Target: the HTH arsR-type domain-containing protein from unclassified Bdellovibrionales.

Target sequence: MVTNKNKYNCCSESSSDDIAAVRAADAELATLAKALGHPVRVHILRVLSQKQSCICGEIVEHVDGLAQSTVSQHLKILKEAGLIRGEIEGTSVCYCINLNGLKRLRVLISNV

Starting binder, a nanobody: EVQLVESGGGLVQAGGSLRLSCVASGISVEDTILAWYRQPPGNERDWVATITLFATAYADSVKGRFTVSRDNAKNTLYLQMNSLEPEDTATYYCWDLINKIWGQGTLVTVSS

Here is the predicted structure of the unmutated complex.
Amino acid sequence: MVTNKNKYNCCSESSSDDIAAVRAADAELATLAKALGHPVRVHILRVLSQKQSCICGEIVEHVDGLAQSTVSQHLKILKEAGLIRGEIEGTSVCYCINLNGLKRLRVLISNV
Amino acid sequence: EVQLVESGGGLVQAGGSLRLSCVASGISVEDTILAWYRQPPGNERDWVATITLFATAYADSVKGRFTVSRDNAKNTLYLQMNSLEPEDTATYYCWDLINKIWGQGTLVTVSS
């Protein structure tokens, strides 16, 4: 008969399964936080969030003082982390906020 | 409203294989973090596997035998279970870590 004494012990030893389950979520949180960890990328997210729609074409028009190649690098980082989505419409790429990506970040932080 | 529905459980001989499905509605499977848990008869619910946007993780007892995957077009999470043993007998549950929703479960019975 297995008892539940381990549930009441402060700092009870975690199993390898418990560690592995936590590490998958930690890896997701770390990736999202790293992608957010630049003021330009926070600003891009704010701009996309305020529009409540996609922005097609030149996002650089919405971000002061940066070269288009620099803005493109930031967009790639956000897209690869799942914080924005990019889709082709005709000859342009349209970028949209990924509200579910932001929700994942909020929930994962709250679980720390 | 997010809902998860498991299927594919049944009776299988030891050494056999079975594929479980978890169909999601109200959210895309790529927009959340999904996991499989199992509850052996008379026991607590144990973690089996997790899939995130970036990684998969497995409990030690199932590594090399079980594979978690997603089919985004069908909005379905899968658990491929190979080399089944009687100790794998359990009700298997799909869990959405972000929305905190359980499925209803599907029973897997592995006979000797």

Residues are numbered sequentially along each chain as shown. The structures and every effect on binding described here were computed with a structure prediction model, by scoring the modelled interface, and none was measured.

The first mutant combined T32Q + L53M + I98G, made in the starting design as the template. In CDR1, binder T32 only grazed the target's R104. In CDR2, binder L53 gave a backbone H-bond to the target's E28. In CDR3, binder I98 packed against the target's K103, R104, V107 and L108. Entry T32Q + L53M + I98G, predicted effect: strongly unfavorable for binding. The model could not place this mutant reliably, so its new contacts could not be read. Glycine has no side chain to replace the greasy contact of I98, which may have contributed, but the mutations were not separated. The template stayed the starting design.

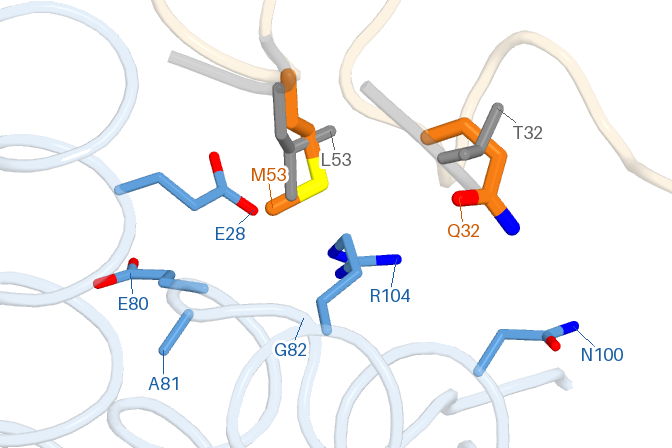
L53M and T32Q laid onto the starting design's pose, with old side chains gray, new ones orange and the target's residues, including E28, N100 and R104, blue. Each close-up shows one of several predicted models, with close polar atoms joined by dashes; the text counts only contacts that most of the models share.

Next came D31N + A57F + L97I. Binder D31, in CDR1, made an H-bond to the target's N100, packed against it, and gave a backbone H-bond to the target's R104. Binder A57 in CDR2 lightly touched the target's A20 and A24, and binder L97 in CDR3 brushed the target's V107, L108 and N111. Predicted effect on the binder's hold on the target: much looser. Again no trustworthy placement emerged. D31N removes a negative charge near the basic R104, a plausible cost, though A57F and L97I came with it. The template was unchanged.

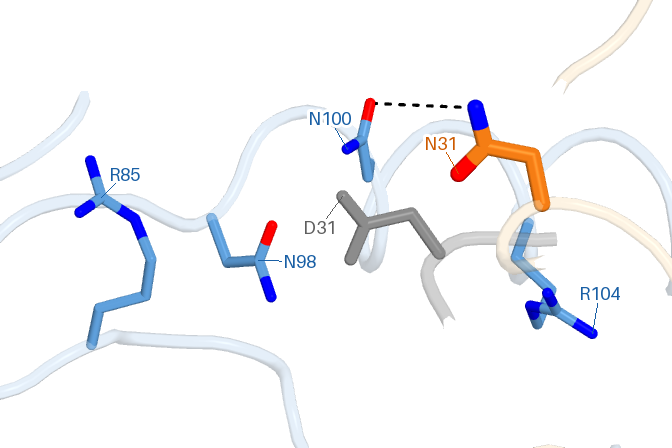
D31N in CDR1, near the target's R85, N98, N100 and R104.

The third mutant was S28E + I98T. Binder S28, in CDR1, had no steady contact with the target, while binder I98 still packed against the target's K103, R104, V107 and L108. For the binder in complex with the target, the S28E + I98T variant was predicted to be a strongly affinity-reducing change. Its pose was too uncertain to give new contacts. Threonine is smaller and more polar than isoleucine, so weaker packing at 98 may be part of the reason. S28E was not tested apart from it, and the starting design remained the template.

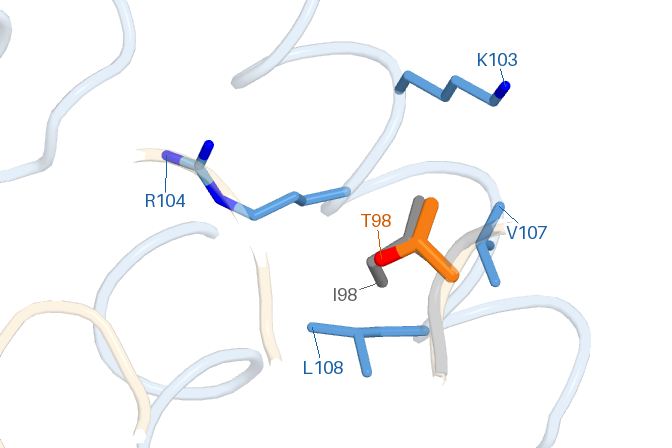
I98T laid onto the earlier pose, beside the target's K103, R104, V107 and L108.

T52G + L97Y followed. Binder T52, in CDR2, packed against the target's A24 and E28, and binder L97 lay loosely by the target's V107, L108 and N111. With T52G + L97Y engineered into this binder, the target was predicted to find it a tighter partner. G52 kept only a light touch on the target's E28, while Y97 packed against the target's L108 and made an H-bond to its N111. Elsewhere, binder D31 gained an H-bond to the target's N98, and binder F54 and A55 each gained a backbone H-bond to the target's E28. Tyrosine's larger, partly polar side chain probably accounts for the new contacts at 97, but the gain belongs to the pair. This mutant became the template.

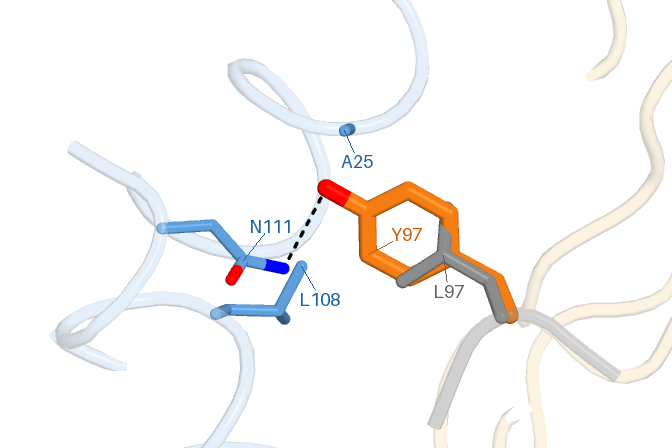
L97Y in CDR3, facing the target's A25, L108 and N111.

On that template, I27N + A55V + Y97D was tried. Binder I27, in CDR1, packed against the target's N100. Binder A55 gave its backbone H-bond to the target's E28, and binder Y97 held the target's L108 and N111 as just described. Entry I27N + A55V + Y97D, predicted effect: unfavorable for binding. N27 lost steady contact with the target. V55 kept the backbone H-bond and packed against the target's A24 and A27, but D97 only skimmed V107 and N111, and binder D31 lost its H-bond to the target's N98. Aspartate is too small and polar to replace tyrosine's packing, a likely part of the loss. The T52G + L97Y template was kept.

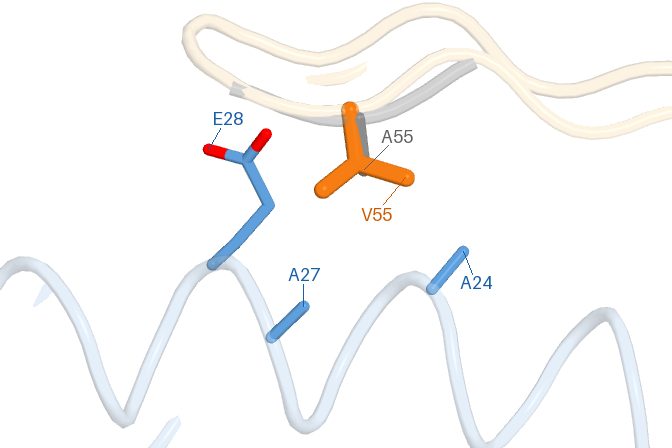
A55V in CDR2, near the target's A24, A27 and E28.

E30D + T32D came next, both in CDR1, where binder E30 and T32 each made only slight contact with the target's R104. Predicted effect on the binder's hold on the target: tighter. D30 had no steady contact and D32 still only brushed R104. The visible change was at the neighboring binder D31, which gained a salt bridge with the target's R104 while losing its packing against N100. Added negative charge at 32 may suit the basic R104, but neither mutation was isolated. The mutant was carried forward as the template.

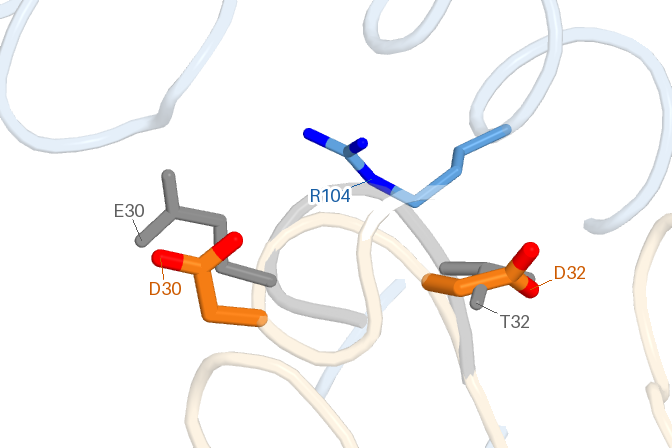
T32D and E30D in CDR1, with the target's R104.

L53R + F54Y then altered the tip of CDR2. Binder L53 gave a backbone H-bond to the target's E28 and packed against its R104. Binder F54 also gave E28 a backbone H-bond, and packed against the target's E28, T31 and A81. For the binder in complex with the target, the L53R + F54Y variant was predicted to be a strongly affinity-reducing change. Much of the contact survived: R53 kept its backbone H-bond and packed against A81, and Y54 kept its packing while its side chain added H-bonds to the backbone of the target's E80 and A81. However, R53 sat near the target's R104, and repulsion between like charges is a plausible cost. The contacts do not fully explain so large a drop. The template stood.

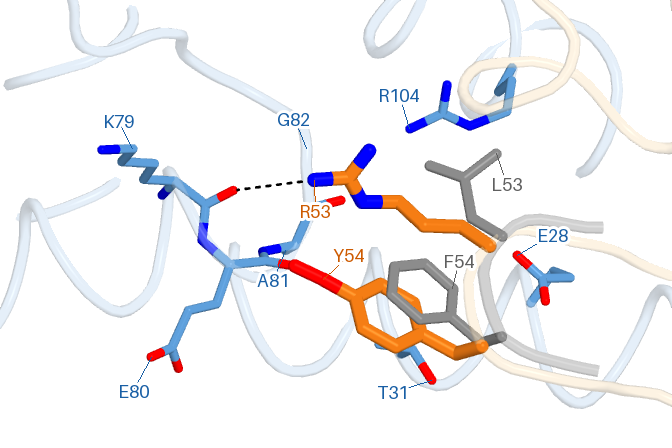
F54Y and L53R in CDR2, among the target's E28, T31, E80, A81 and R104.

The next mutant carried S28E + G52A + A55G. Binder S28 had no steady target contact, G52 touched the target's E28 only lightly, and A55 packed against the target's A24 while giving a backbone H-bond to E28. If S28E + G52A + A55G were engineered into this binder, the target was predicted to find it a much looser partner. No dependable pose was produced, and the earlier contacts do not show which mutation was responsible. The template did not change.

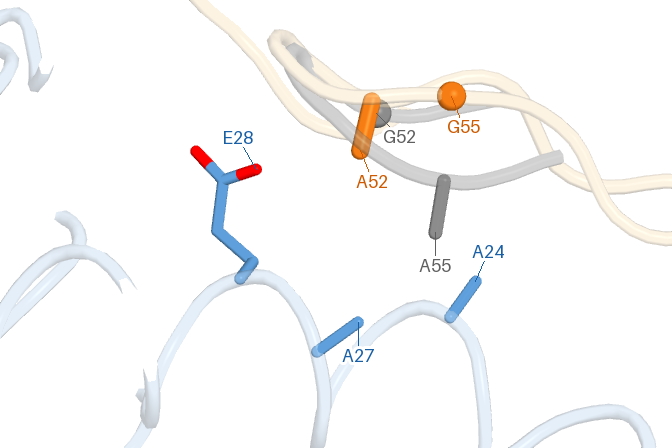
A55G and G52A in CDR2, near the target's A24, A27 and E28.

T50F + Y58L + Y97L was built on the E30D + T32D template. Binder T50, in CDR2, packed against the target's A24. Binder Y58 made no steady contact, and binder Y97 packed against the target's A25 and L108 with an H-bond to N111. Entry T50F + Y58L + Y97L, predicted effect: favorable for binding. F50 packed against the target's A24, A25 and E28, L58 still touched nothing steadily, and L97 fell back to light contact with V107, L108 and N111. Binder I33 also gained packing against the target's R104. Phenylalanine's larger nonpolar surface probably helped at 50, and may have outweighed the contacts lost at 97. This mutant became the template.

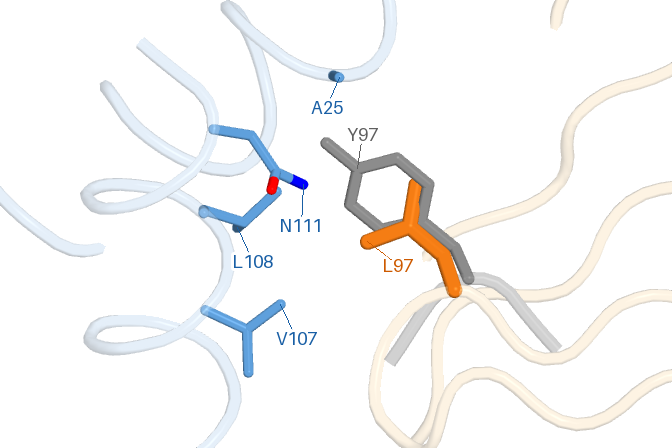
Y97L in CDR3, near the target's A25, V107, L108 and N111.

A59K + I98K was tried on it. Binder A59, in CDR2, packed against the target's D17, and binder I98 packed against the target's K103, R104 and V107. Predicted effect on the binder's hold on the target: much looser. The model gave no settled placement. A lysine at 98 would bring positive charge to the target's K103 and R104, a likely problem, whereas K59 would face the acidic D17. The pair was not split, and the template remained.

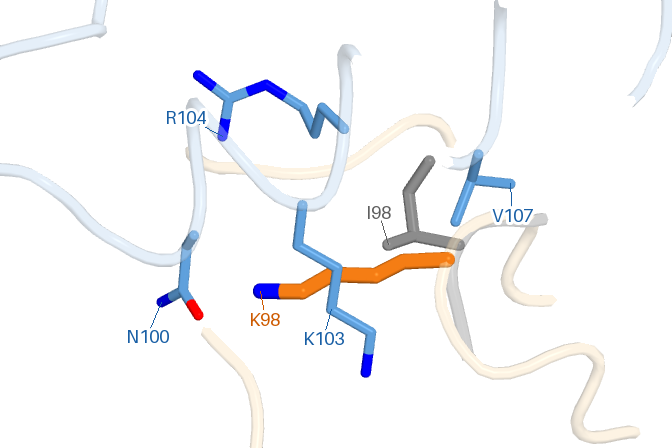
I98K laid onto the earlier pose, near the target's N100, K103, R104 and V107.

D31Y + F50Y + F54P followed. Binder D31 now made H-bonds to the target's N98 and N100, plus a backbone H-bond and a salt bridge to R104. Binder F50 packed against the target's A24, A25 and E28, and binder F54 held E28, T31 and A81 as before. For the binder in complex with the target, the D31Y + F50Y + F54P variant was predicted to be a strongly affinity-reducing change. Its binding pose was unresolved. Tyrosine at 31 cannot supply the negative charge of the salt bridge, one plausible cause among the mutations made together. The template was retained.

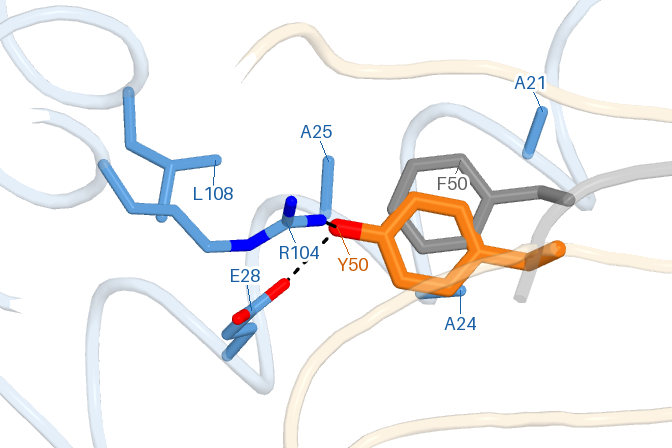
F50Y in CDR2, near the target's A21, A24, A25 and E28.

D31R + A57V again changed binder D31, with its H-bonds to the target's N98 and N100 and its charged contact with R104. Binder A57 only skirted the target's A20 and A24. With D31R + A57V in this binder, the target was predicted to find it a much looser partner. No firm pose was obtained. Arginine would set a positive charge against the target's R104, so repulsion is a reasonable inference, although A57V was present too. The template was the same as before.

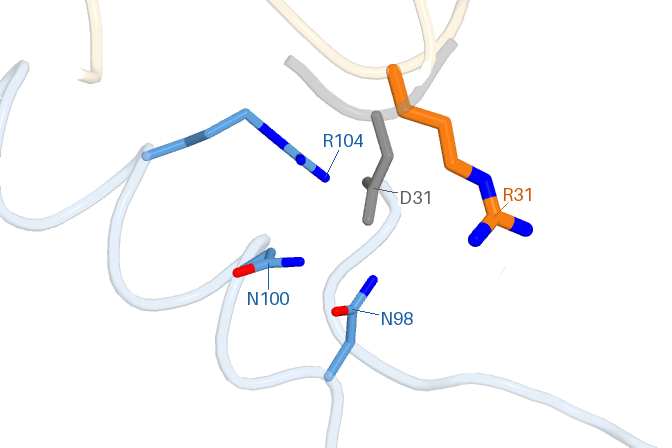
D31R in CDR1, facing the target's N98, N100 and R104.

D31T + A59K + I98A touched the same D31 contacts, binder A59's packing against the target's D17, and binder I98's packing against K103, R104 and V107. Entry D31T + A59K + I98A, predicted effect: strongly unfavorable for binding. The mutant had no well-defined pose. Threonine lacks aspartate's charge and alanine offers less nonpolar surface than isoleucine, so both may have contributed. The template was not replaced.

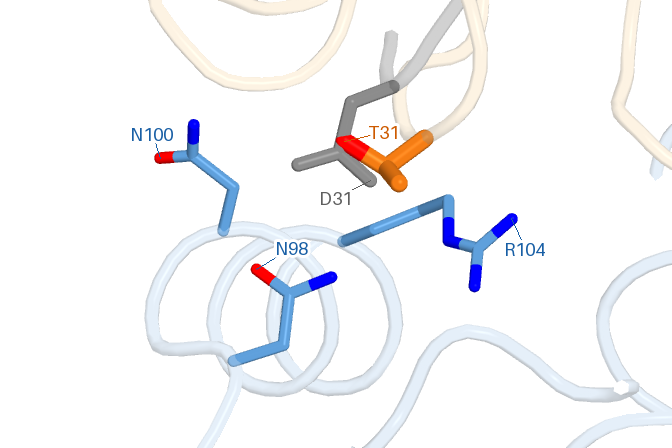
D31T in CDR1, near the target's N98, N100 and R104.

D31T + F50L paired the loss of D31 with a change to binder F50, which packed against the target's A24, A25 and E28. Predicted effect on the binder's hold on the target: much looser. The pose shifted. T31 kept only faint contact with the target's R85, N98, N100 and R104, and L50 with its A21 and A24. The missing charge at 31 fits the loss of the salt bridge, but the two mutations cannot be ranked. The template held.

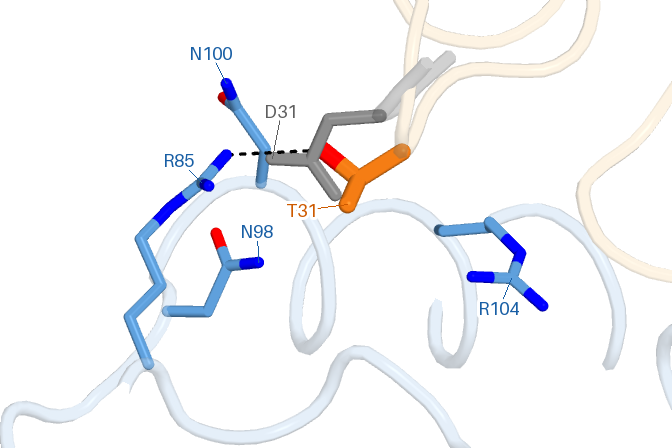
D31T in CDR1, near the target's R85, N98, N100 and R104.

S28I + L34I + F50T left D31 intact. Binder S28 and L34, both in CDR1, had no steady contact with the target, while F50 packed against its A24, A25 and E28. For the binder in complex with the target, the S28I + L34I + F50T variant was predicted to be an affinity-reducing change. I28 and I34 still made no steady contact, and T50 packed against A24 alone. The smaller, more polar threonine probably gave up useful packing. The template stayed.

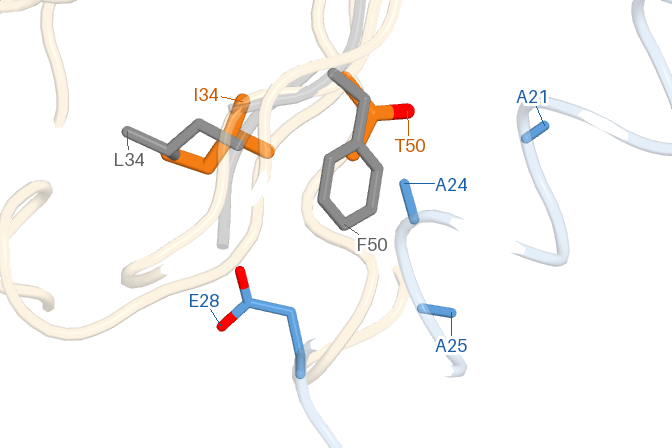
F50T and L34I, with the target's A21, A24, A25 and E28.

D31N + F50I returned to the D31 contacts with the target's N98, N100 and R104, and to F50's packing against A24, A25 and E28. If D31N + F50I were engineered into this binder, the target was predicted to find it a looser partner. N31 kept H-bonds to N98 and R104 and the backbone H-bond to R104, but lost the salt bridge and the H-bond to N100. I50 only brushed A21 and A24. Asparagine is neutral, which may explain part of the loss. The template was unchanged.

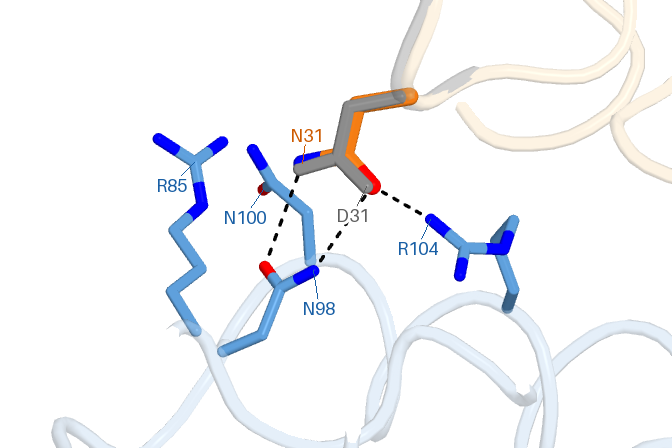
D31N in CDR1, near the target's R85, N98, N100 and R104.

The best design overall was therefore the T50F + Y58L + Y97L mutant, which also carried T52G, E30D and T32D and had leucine at 97 again, as at the start. It was predicted to bind far better than the starting design, with moderate confidence in its interface.

Final binder: EVQLVESGGGLVQAGGSLRLSCVASGISVDDDILAWYRQPPGNERDWVAFIGLFATALADSVKGRFTVSRDNAKNTLYLQMNSLEPEDTATYYCWDLINKIWGQGTLVTVSS

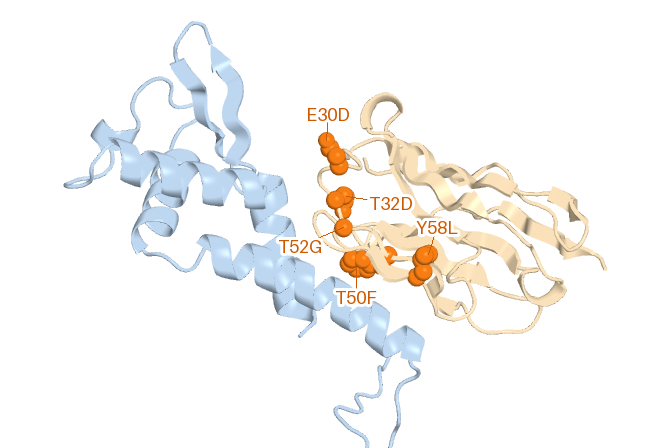
The whole final complex, target pale blue and binder pale orange, with the side chains that differ from the start as orange spheres.

For this target, the predictions favor an acidic side chain at binder 31, facing the target's N98, N100 and R104. Every mutant with asparagine, threonine, tyrosine or arginine there fell behind, though always with other mutations present. At binder 98 they favor a nonpolar side chain of isoleucine's size against K103, R104 and V107; glycine, alanine, threonine and lysine all appeared in much weaker mutants. At binder 50 they favor phenylalanine over the target's A24, A25 and E28. Threonine, leucine, isoleucine and tyrosine there each came in losing combinations.

Binder L53, F54 and A55 join the interface at the target's E28, and none of the combinations that altered them helped. Position 97 is less clear, since both tyrosine and leucine appeared in improved designs. Binder I33, W47, D60 and N99 also contact the target but were never varied, so keeping them is only a cautious default. The main things to avoid are added positive charge near the target's K103 and R104, and small or polar replacements where the binder packs against the target's helices.